The starting design is an antibody Fv set against a pyridoxamine 5'-phosphate oxidase N-terminal domain-containing protein. VH lies mainly along a target helix, while VL covers the loop that follows it.

Target: MPAGHRDTQGWPLSPEIEKFLAADGQGILTTLRPDGTLHSVPVSFTWDSEARLARVMTVGMSKKARNLVQAPGGRVSLCQRDNISSWVTLEGTGTVHDDAERLADGSRRYSERYGKDWLNPPNPVVIEIAVDRVMSRNV

Starting design: VH: QVQLVQSGAEVKKPGASVKVSCKASGYKFTSAIMHWVRQAPGQGLEWMGRIYAIDGFTKYAPRLQDRVTMTRDTSTSTVYMELSSLRSEDTAVYYCARWSVFNDEYWGQGTTVTVSS VL: DVVMTQSPLSLPVTLGQPASISCKSSQSLELDEGYNGLNWFQQRPGQSPRRLIYWGSYRDSGVPDRFSGSGSGTDFTLKISRVEAEDVGVYYCMQRQHFPYTFGQGTRLEIK

Predicted structure:
Amino acid sequence: MPAGHRDTQGWPLSPEIEKFLAADGQGILTTLRPDGTLHSVPVSFTWDSEARLARVMTVGMSKKARNLVQAPGGRVSLCQRDNISSWVTLEGTGTVHDDAERLADGSRRYSERYGKDWLNPPNPVVIEIAVDRVMSRNV
Amino acid sequence: QVQLVQSGAEVKKPGASVKVSCKASGYKFTSAIMHWVRQAPGQGLEWMGRIYAIDGFTKYAPRLQDRVTMTRDTSTSTVYMELSSLRSEDTAVYYCARWSVFNDEYWGQGTTVTVSS
Amino acid sequence: DVVMTQSPLSLPVTLGQPASISCKSSQSLELDEGYNGLNWFQQRPGQSPRRLIYWGSYRDSGVPDRFSGSGSGTDFTLKISRVEAEDVGVYYCMQRQHFPYTFGQGTRLEIK
């Protein structure tokens, strides 16, 4: 399969990628379990272009959050696709936070992207992905 | 320990504007999502909008969007709600409420705004 | 807007007897994590509203255990197992899933 090997994007990201990541949509977040196996689930997320951060609002007991707590500095992959052939993948280092300021910032960004407020469940956390690599196709 | 103290009662003529303040204490102001809810005499509750204290990002009820403005001042830990082009049906008690990211909820004491000719 | 419909609107109750208030929404209030974006509030005469129940069924801090919330999706119920004199007031359901957030019309609870 030769296609896609030159899909790595430079910085700053193109306006088309920024628009794709800002539109309504979910991604598949992949984290690594402690035993080295992969965990992949759909997530809502937000993209902060200035900080090069992706944020996932969730609960501390979720598997995706626990995987990152148990493996500090772990790499994650977050891939958003449309229903046809366009996709963007954000790769980087994931960390988990529960301070009120980061939760408020993440919640605010969630509201902007999805047009609804994120309702704070018990034990809320935000996963921050410090993105250092972006790949895309047909965007 | 969390307190929300609102400005005092206002009497206004139709067509004027009113600006109600809500001063917060007892928590980190920038962690708050501040909501405004009003209640006309003998009536139920109506959500007016909310503001994120961290950066001032707002969302307003569509019925009020053309007339309401919410702002905040981080240096005084105060949020404001301004309603313009007042009508008699805007006579109500106006409440600010803090809805926490930790799911705590606190309400101000309410501010009575009376609009009469 | 999501319409929240409460019944009954007036609820006279004998002290010590149970009370039940229905709230129906015009759209589902289920959330991504299986929670429901529905709160119940009590407003005693002359006071600010006070949250009793959040996410459909979770009792707020300091709320007596005689209050319980149940239901999911579009149909929700607030129950008071034994009404006390301090329970007099108006009870509102409110949805937090869809902008604009909306309240039910209120149910006035009174001792007969």

Every structure and binding outcome here comes from a model, not from a measurement. Numbering runs sequentially along each chain; binder residues are marked VH or VL, and unmarked residues are the target's.

On the helix, VH K28 and VH D55 form salt bridges with E101 and R108, alongside packing from CDR-H2 and CDR-H3. On the loop, VH R50 pairs with D117, and VL side chains cover much of G115 to P122. Each variant is built on the best design so far, the parent.

## VH N103K and VL Y101F

What happens when VH N103K adds a charge to CDR-H3 and VL Y101F takes a hydroxyl from CDR-L3? The variant is a far poorer predicted binder. In the parent, VH N103 only grazes N120, while VL Y101 hydrogen bonds to D117. Phenylalanine cannot make that bond, but the variant has no reliable pose, and neither edit can be singled out.

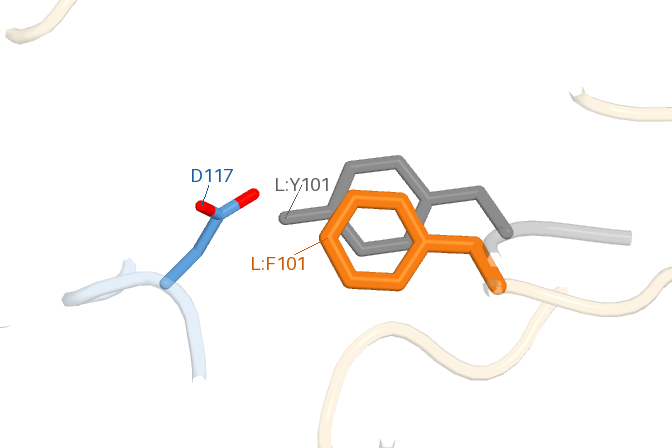
VL Y101F beside D117, with the old side chain gray, the new one orange and the target's residues blue. Only one of the repeated predictions is pictured each time, with dashes for its possible hydrogen bonds; a bond that most other predictions lack is treated as absent in the text.

## VH F57Y

How does an extra hydroxyl in CDR-H2, VH F57Y, fare? It gives a poorer predicted binder. The phenylalanine rests against R108, S111 and E112. There may be little room for a longer ring side chain, though this variant cannot be placed with confidence.

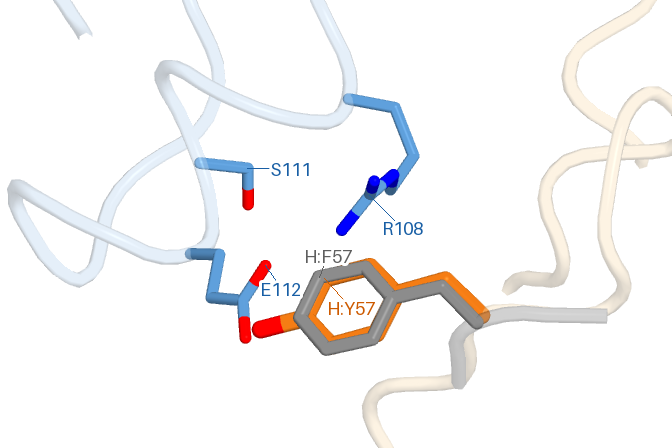
VH F57Y with R108, S111 and E112.

## VH S31T and VH Y52F

What about VH S31T in CDR-H1 with VH Y52F in CDR-H2? This is a far better predicted binder, and it becomes the parent. Threonine keeps the contact with A100 and also reaches E101. Phenylalanine gives up hydrogen bonds to S107 and D117 yet still lies against S107, R108 and S111. Those bonds may not have repaid the cost of burying a hydroxyl, although either edit could carry the gain.

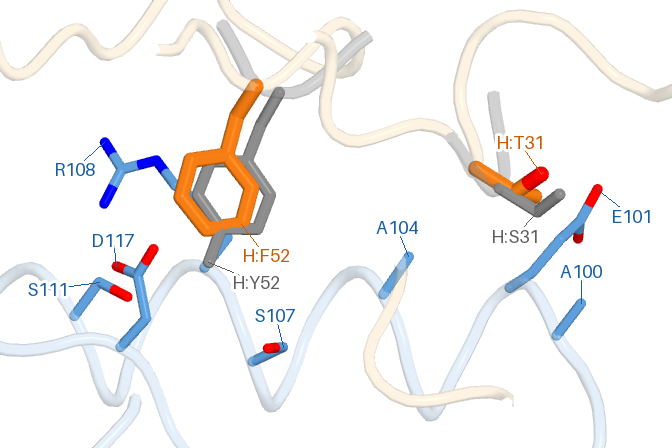
VH S31T and VH Y52F with A100, E101, S107, R108, S111 and D117.

## VH W99E

What follows when VH W99E swaps a bulky CDR-H3 ring for an acid? A better predicted binder results, and the edit is kept. Tryptophan has no stable target contact, and glutamate only brushes N120. The benefit may be indirect: VH F52 gains contact with D117, and the VL W55 hydrogen bond shifts from the backbone of N120 to that of L119.

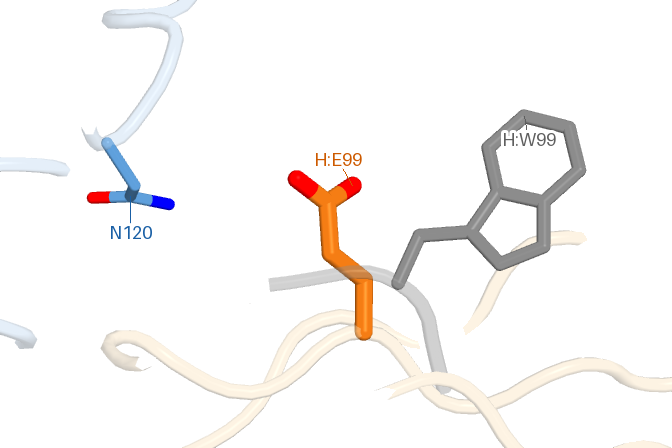
VH W99E beside N120.

## VH F52W

Does ring size matter in VH F52W? The larger ring makes a poorer predicted binder. Tryptophan keeps S107 and R108 and reaches A104, but leaves S111 and D117, which suggests that it cannot settle where phenylalanine does.

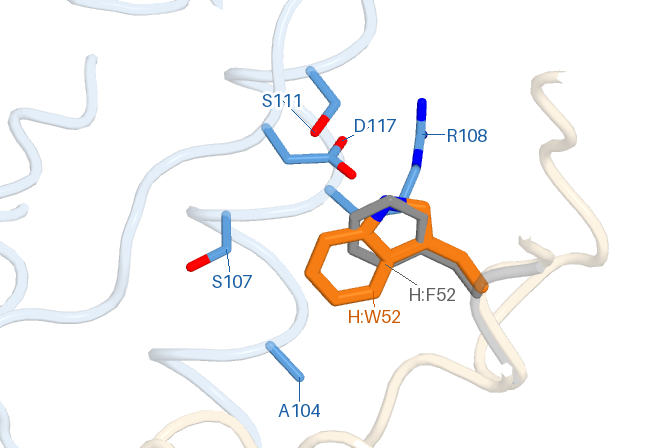
VH F52W with A104, S107, R108, S111 and D117.

## VH F52H and VL F99I

And smaller side chains, VH F52H with VL F99I in CDR-L3? The pair is a poorer predicted binder. Histidine touches R108 and hydrogen bonds to S111, but loses S107 and D117. Isoleucine merely skims G115, K116 and D117, which VL F99 covers. Thinner packing at either site could be responsible.

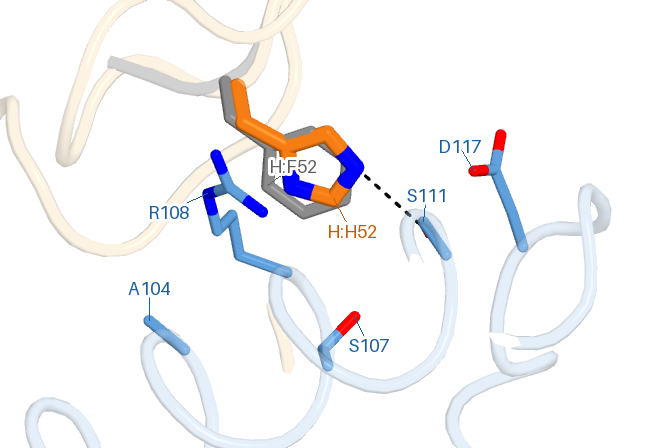
VH F52H with S107, R108, S111 and D117.

## VH D55T

What does removing a CDR-H2 charge through VH D55T do? It yields a far poorer predicted binder. Threonine still touches R108 but cannot form aspartate's salt bridge. VH F52 also loses D117, and VL W55 its bond to L119. As a lone edit, this points to the charge pair as an anchor.

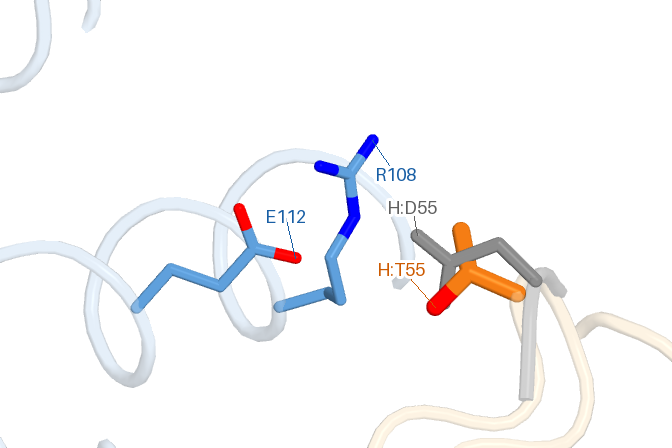
VH D55T with R108 and E112.

## VH F52D and VL R96F

Suppose VH F52D trades a ring for a charge while VL R96F, in CDR-L3, does the reverse? The result is a far poorer predicted binder, with no dependable pose. In the parent, VH F52 lies on the helix, and VL R96 bonds to the W118 backbone and touches L119. Aspartate probably cannot replace the ring's packing, and a phenylalanine side chain cannot donate that bond.

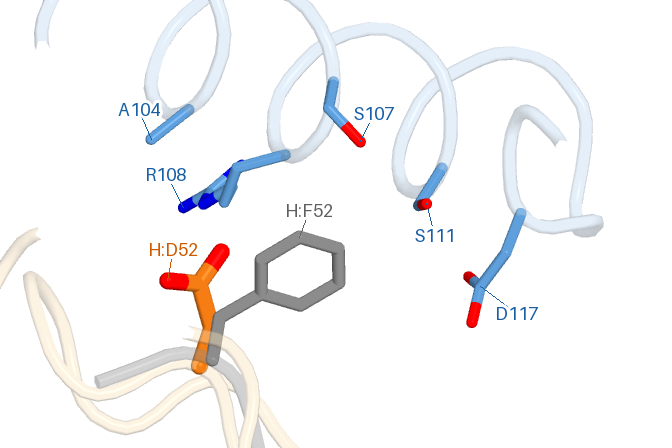
VH F52D, with the variant laid onto the parent's pose, near S107, R108, S111 and D117.

## VH N103V and VL Y101R

How do VH N103V and VL Y101R do together? They make a far poorer predicted binder. Valine loses asparagine's faint touch on L119 and N120, and arginine loses tyrosine's bond to D117; neither holds a target contact. VL F99 also leaves G115 and K116. New backbone hydrogen bonds elsewhere apparently fail to compensate.

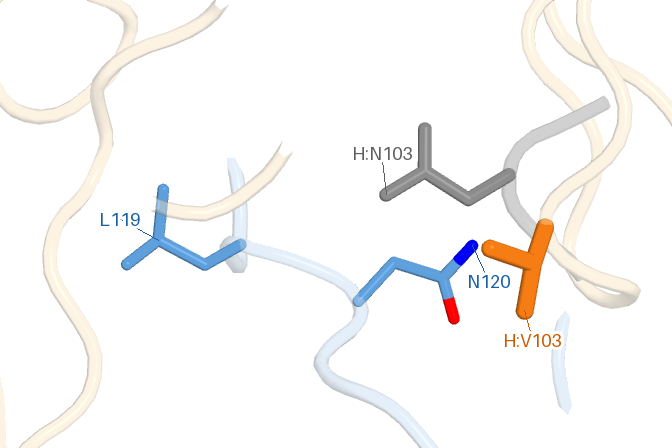
VH N103V with L119 and N120.

## VL L31S and VL W55M

What comes of trimming CDR-L1 and CDR-L2 with VL L31S and VL W55M? The variant is a better predicted binder and takes over as parent. Serine nearly lets go of L119. Methionine loses tryptophan's backbone bond to L119 and its contact with N120, but fits against L119, P121 and P122. Meanwhile VH N103 engages N120 and the P121 backbone, and VL D32 forms a salt bridge with K116. Less bulk may let the target loop settle closer, though the edits are not separated.

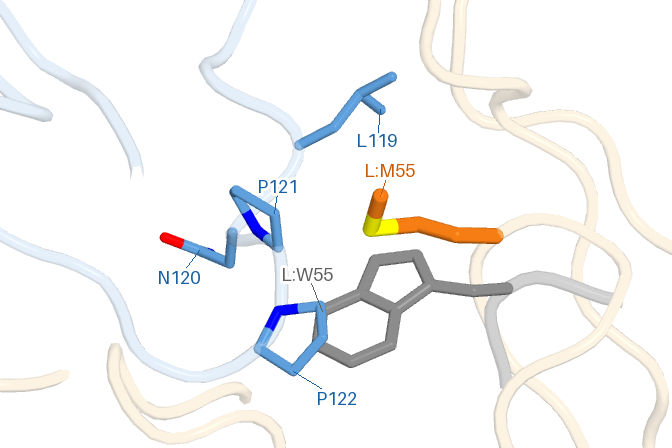
VL W55M with L119, N120, P121 and P122.

## VH S100R and VL R96W

Where do VH S100R in CDR-H3 and VL R96W lead? They lead to a poorer predicted binder. VH R100 bonds to N120 through its backbone, where serine makes only slight contact. Tryptophan, however, loses the bond to W118 and most of the contact with L119, which plausibly outweighs that gain.

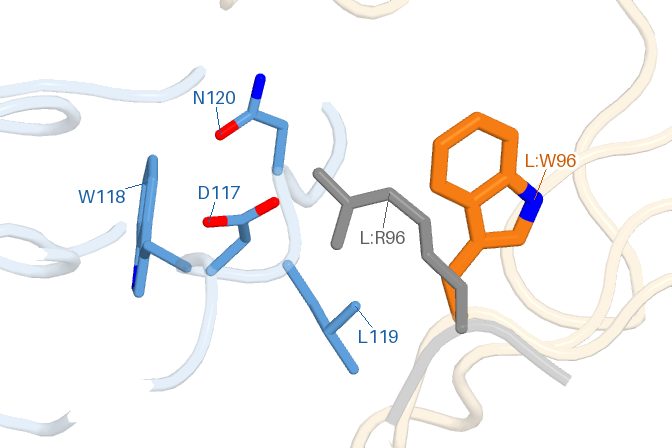
VL R96W with D117, W118, L119 and N120.

## VH F57H and VL D32W

What if VH F57H accompanies VL D32W in CDR-L1? The variant is about as good a predicted binder as the parent, which stays. Histidine retains R108 but not S111 or E112. Tryptophan exchanges the K116 salt bridge for packing against Q26, P42 and V43, and VH R50 gains a bond to S111. Gains and losses may cancel.

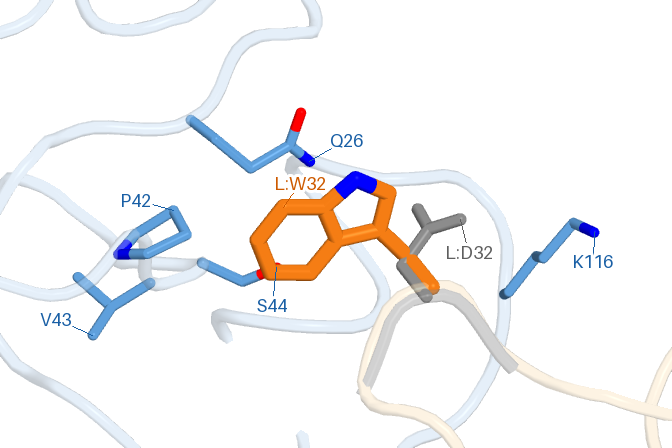
VL D32W with Q26, P42, V43 and K116.

## VH K28E and VL Y58L

How much does a CDR-H1 charge reversal, VH K28E, change when joined by VL Y58L in CDR-L2? Very little: this is a comparable predicted binder, and neither edit is kept. Glutamate loses the E101 salt bridge, leucine touches P122 as tyrosine does, and VH I54 gains A104. This bridge seems to matter less than the one to R108.

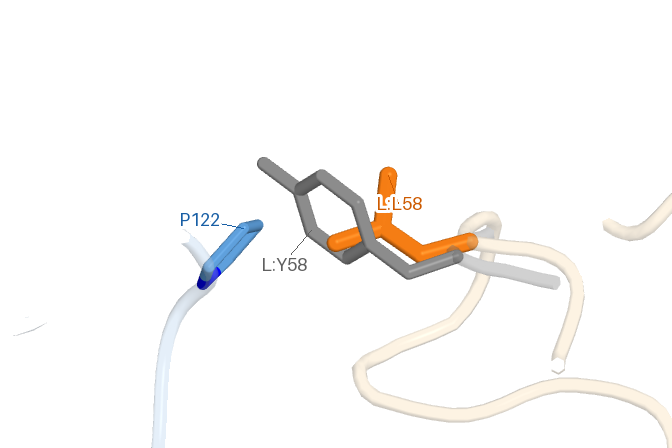
VL Y58L beside P122.

## VH D55E and VL G37Y

What of a longer acid, VH D55E, with a new CDR-L1 ring, VL G37Y? Together they give a far poorer predicted binder. Glutamate preserves the R108 salt bridge, and tyrosine packs against L119 and bonds to its backbone, where glycine hardly reaches. VL R96 does lose its bond to W118, but the contacts do not explain so large a drop.

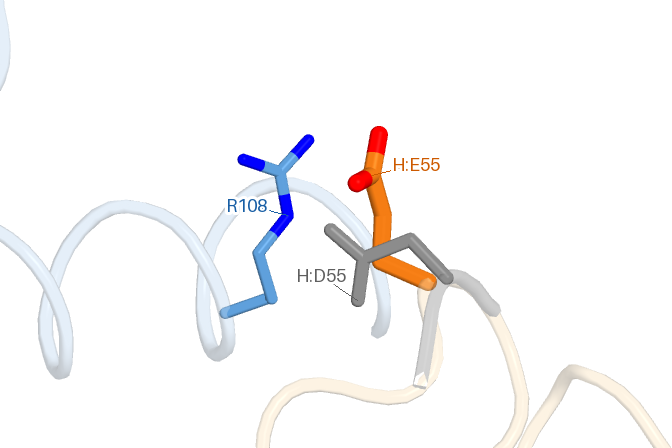
VH D55E beside R108.

## VL S31T and VL G37R

How does CDR-L1 take VL S31T and VL G37R? The outcome is a poorer predicted binder. Threonine loses serine's faint contact with L119, while arginine reaches L119 and the D117 backbone. Nearby, VL D32 loses K116, and both VL E33 and VL R96 lose contacts with W118. A large side chain in place of glycine may displace its neighbours.

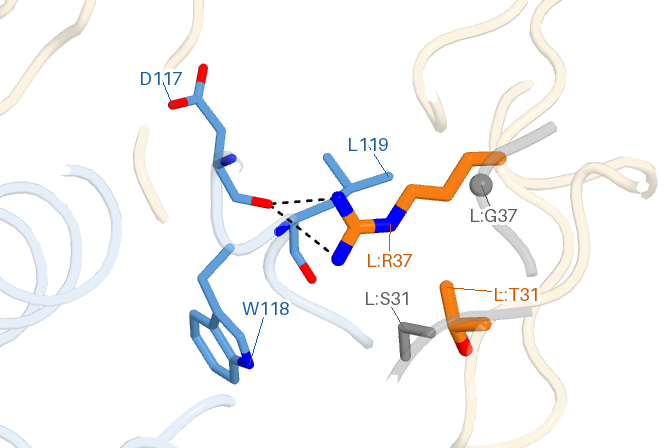
VL G37R and VL S31T with D117, W118 and L119.

## VL E33Y and VL Y35R

In the same loop, what do VL E33Y and VL Y35R bring? The variant is neither a better nor a poorer predicted binder, so the parent stands. The new tyrosine keeps W118 and replaces bonds to S44 and Y110 with one to the S44 backbone. Arginine keeps P121, leaves W118 and bonds to the L119 backbone. These look like even trades.

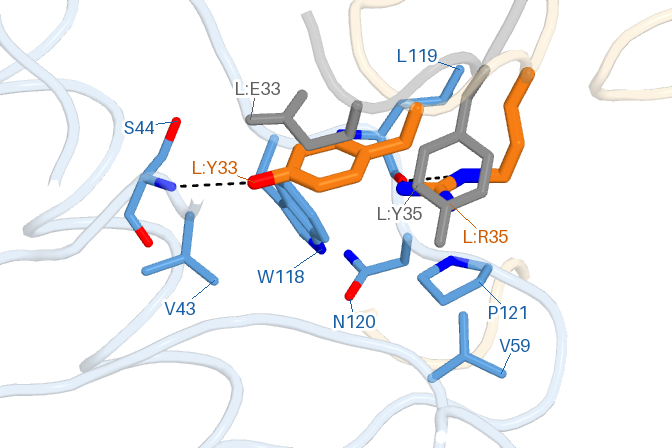
VL E33Y and VL Y35R with S44, W118, L119 and P121.

## VH N103D and VL G37K

What happens with two added charges, VH N103D and VL G37K? A far poorer predicted binder emerges. Asparagine bonds to the backbone of N120 and P121, whereas aspartate, whose side chain cannot donate such bonds, holds no contact. Lysine packs against L119, but VH V101 loses A104, VH F102 loses L103 and VL E33 loses W118. CDR-H3 appears loosened, though either edit could contribute.

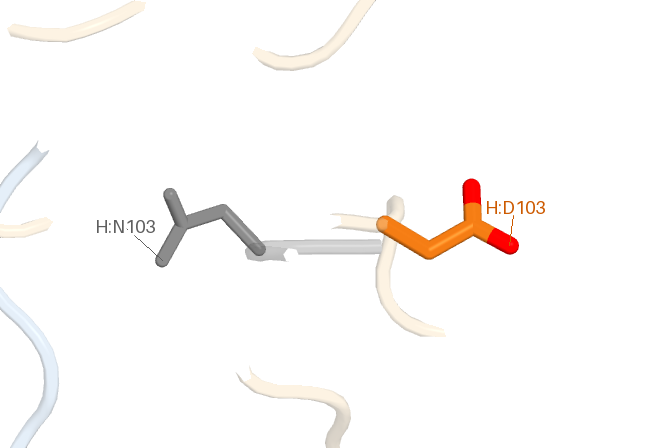
VH N103D, with the parent laid onto the new pose and no target residue near enough to draw.

## What the target favors

The best design carries VH S31T, VH Y52F, VH W99E, VL L31S and VL W55M. It is a far better predicted binder than the start, with a confidently modelled interface.

Its sequence: VH: QVQLVQSGAEVKKPGASVKVSCKASGYKFTTAIMHWVRQAPGQGLEWMGRIFAIDGFTKYAPRLQDRVTMTRDTSTSTVYMELSSLRSEDTAVYYCARESVFNDEYWGQGTTVTVSS VL: DVVMTQSPLSLPVTLGQPASISCKSSQSLESDEGYNGLNWFQQRPGQSPRRLIYMGSYRDSGVPDRFSGSGSGTDFTLKISRVEAEDVGVYYCMQRQHFPYTFGQGTRLEIK

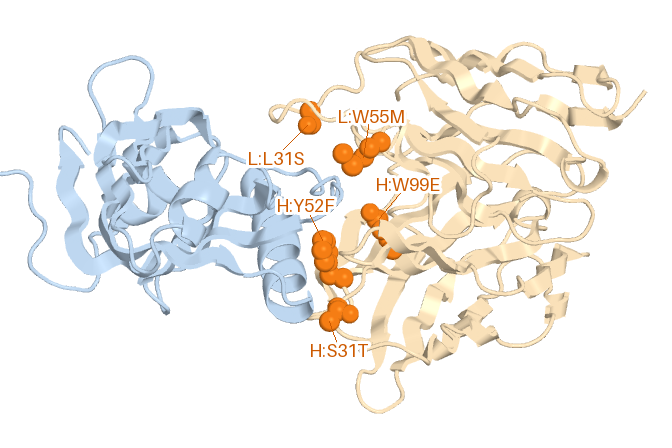
The whole final complex, target pale blue and binder pale orange, with side chains that differ from the start as orange spheres.

Along the helix, the predictions favor nonpolar packing beside a charge pair: VH F52 and VH F57 against R108 and S111, VH D55 bridging to R108, and VH V101 and VH F102 over A100 and L103, with VH T31 nearby.

Along the loop, they favor hydrogen bond donors, with VH N103 and VL R96 facing the backbone and VL Y101 joining VH R50 at D117. VL F99 and VL M55 supply packing, and glutamate is preferred to tryptophan at VH 99. VH 28 and VL 32, 33, 35 and 58 appear more tolerant.

Single edits argue against tryptophan at VH 52, tyrosine at VH 57 and losing the acid at VH 55. With less certainty, because the evidence comes from paired edits, the predictions also disfavor large side chains at VL G37 and replacing VH N103, VL R96 or VL Y101.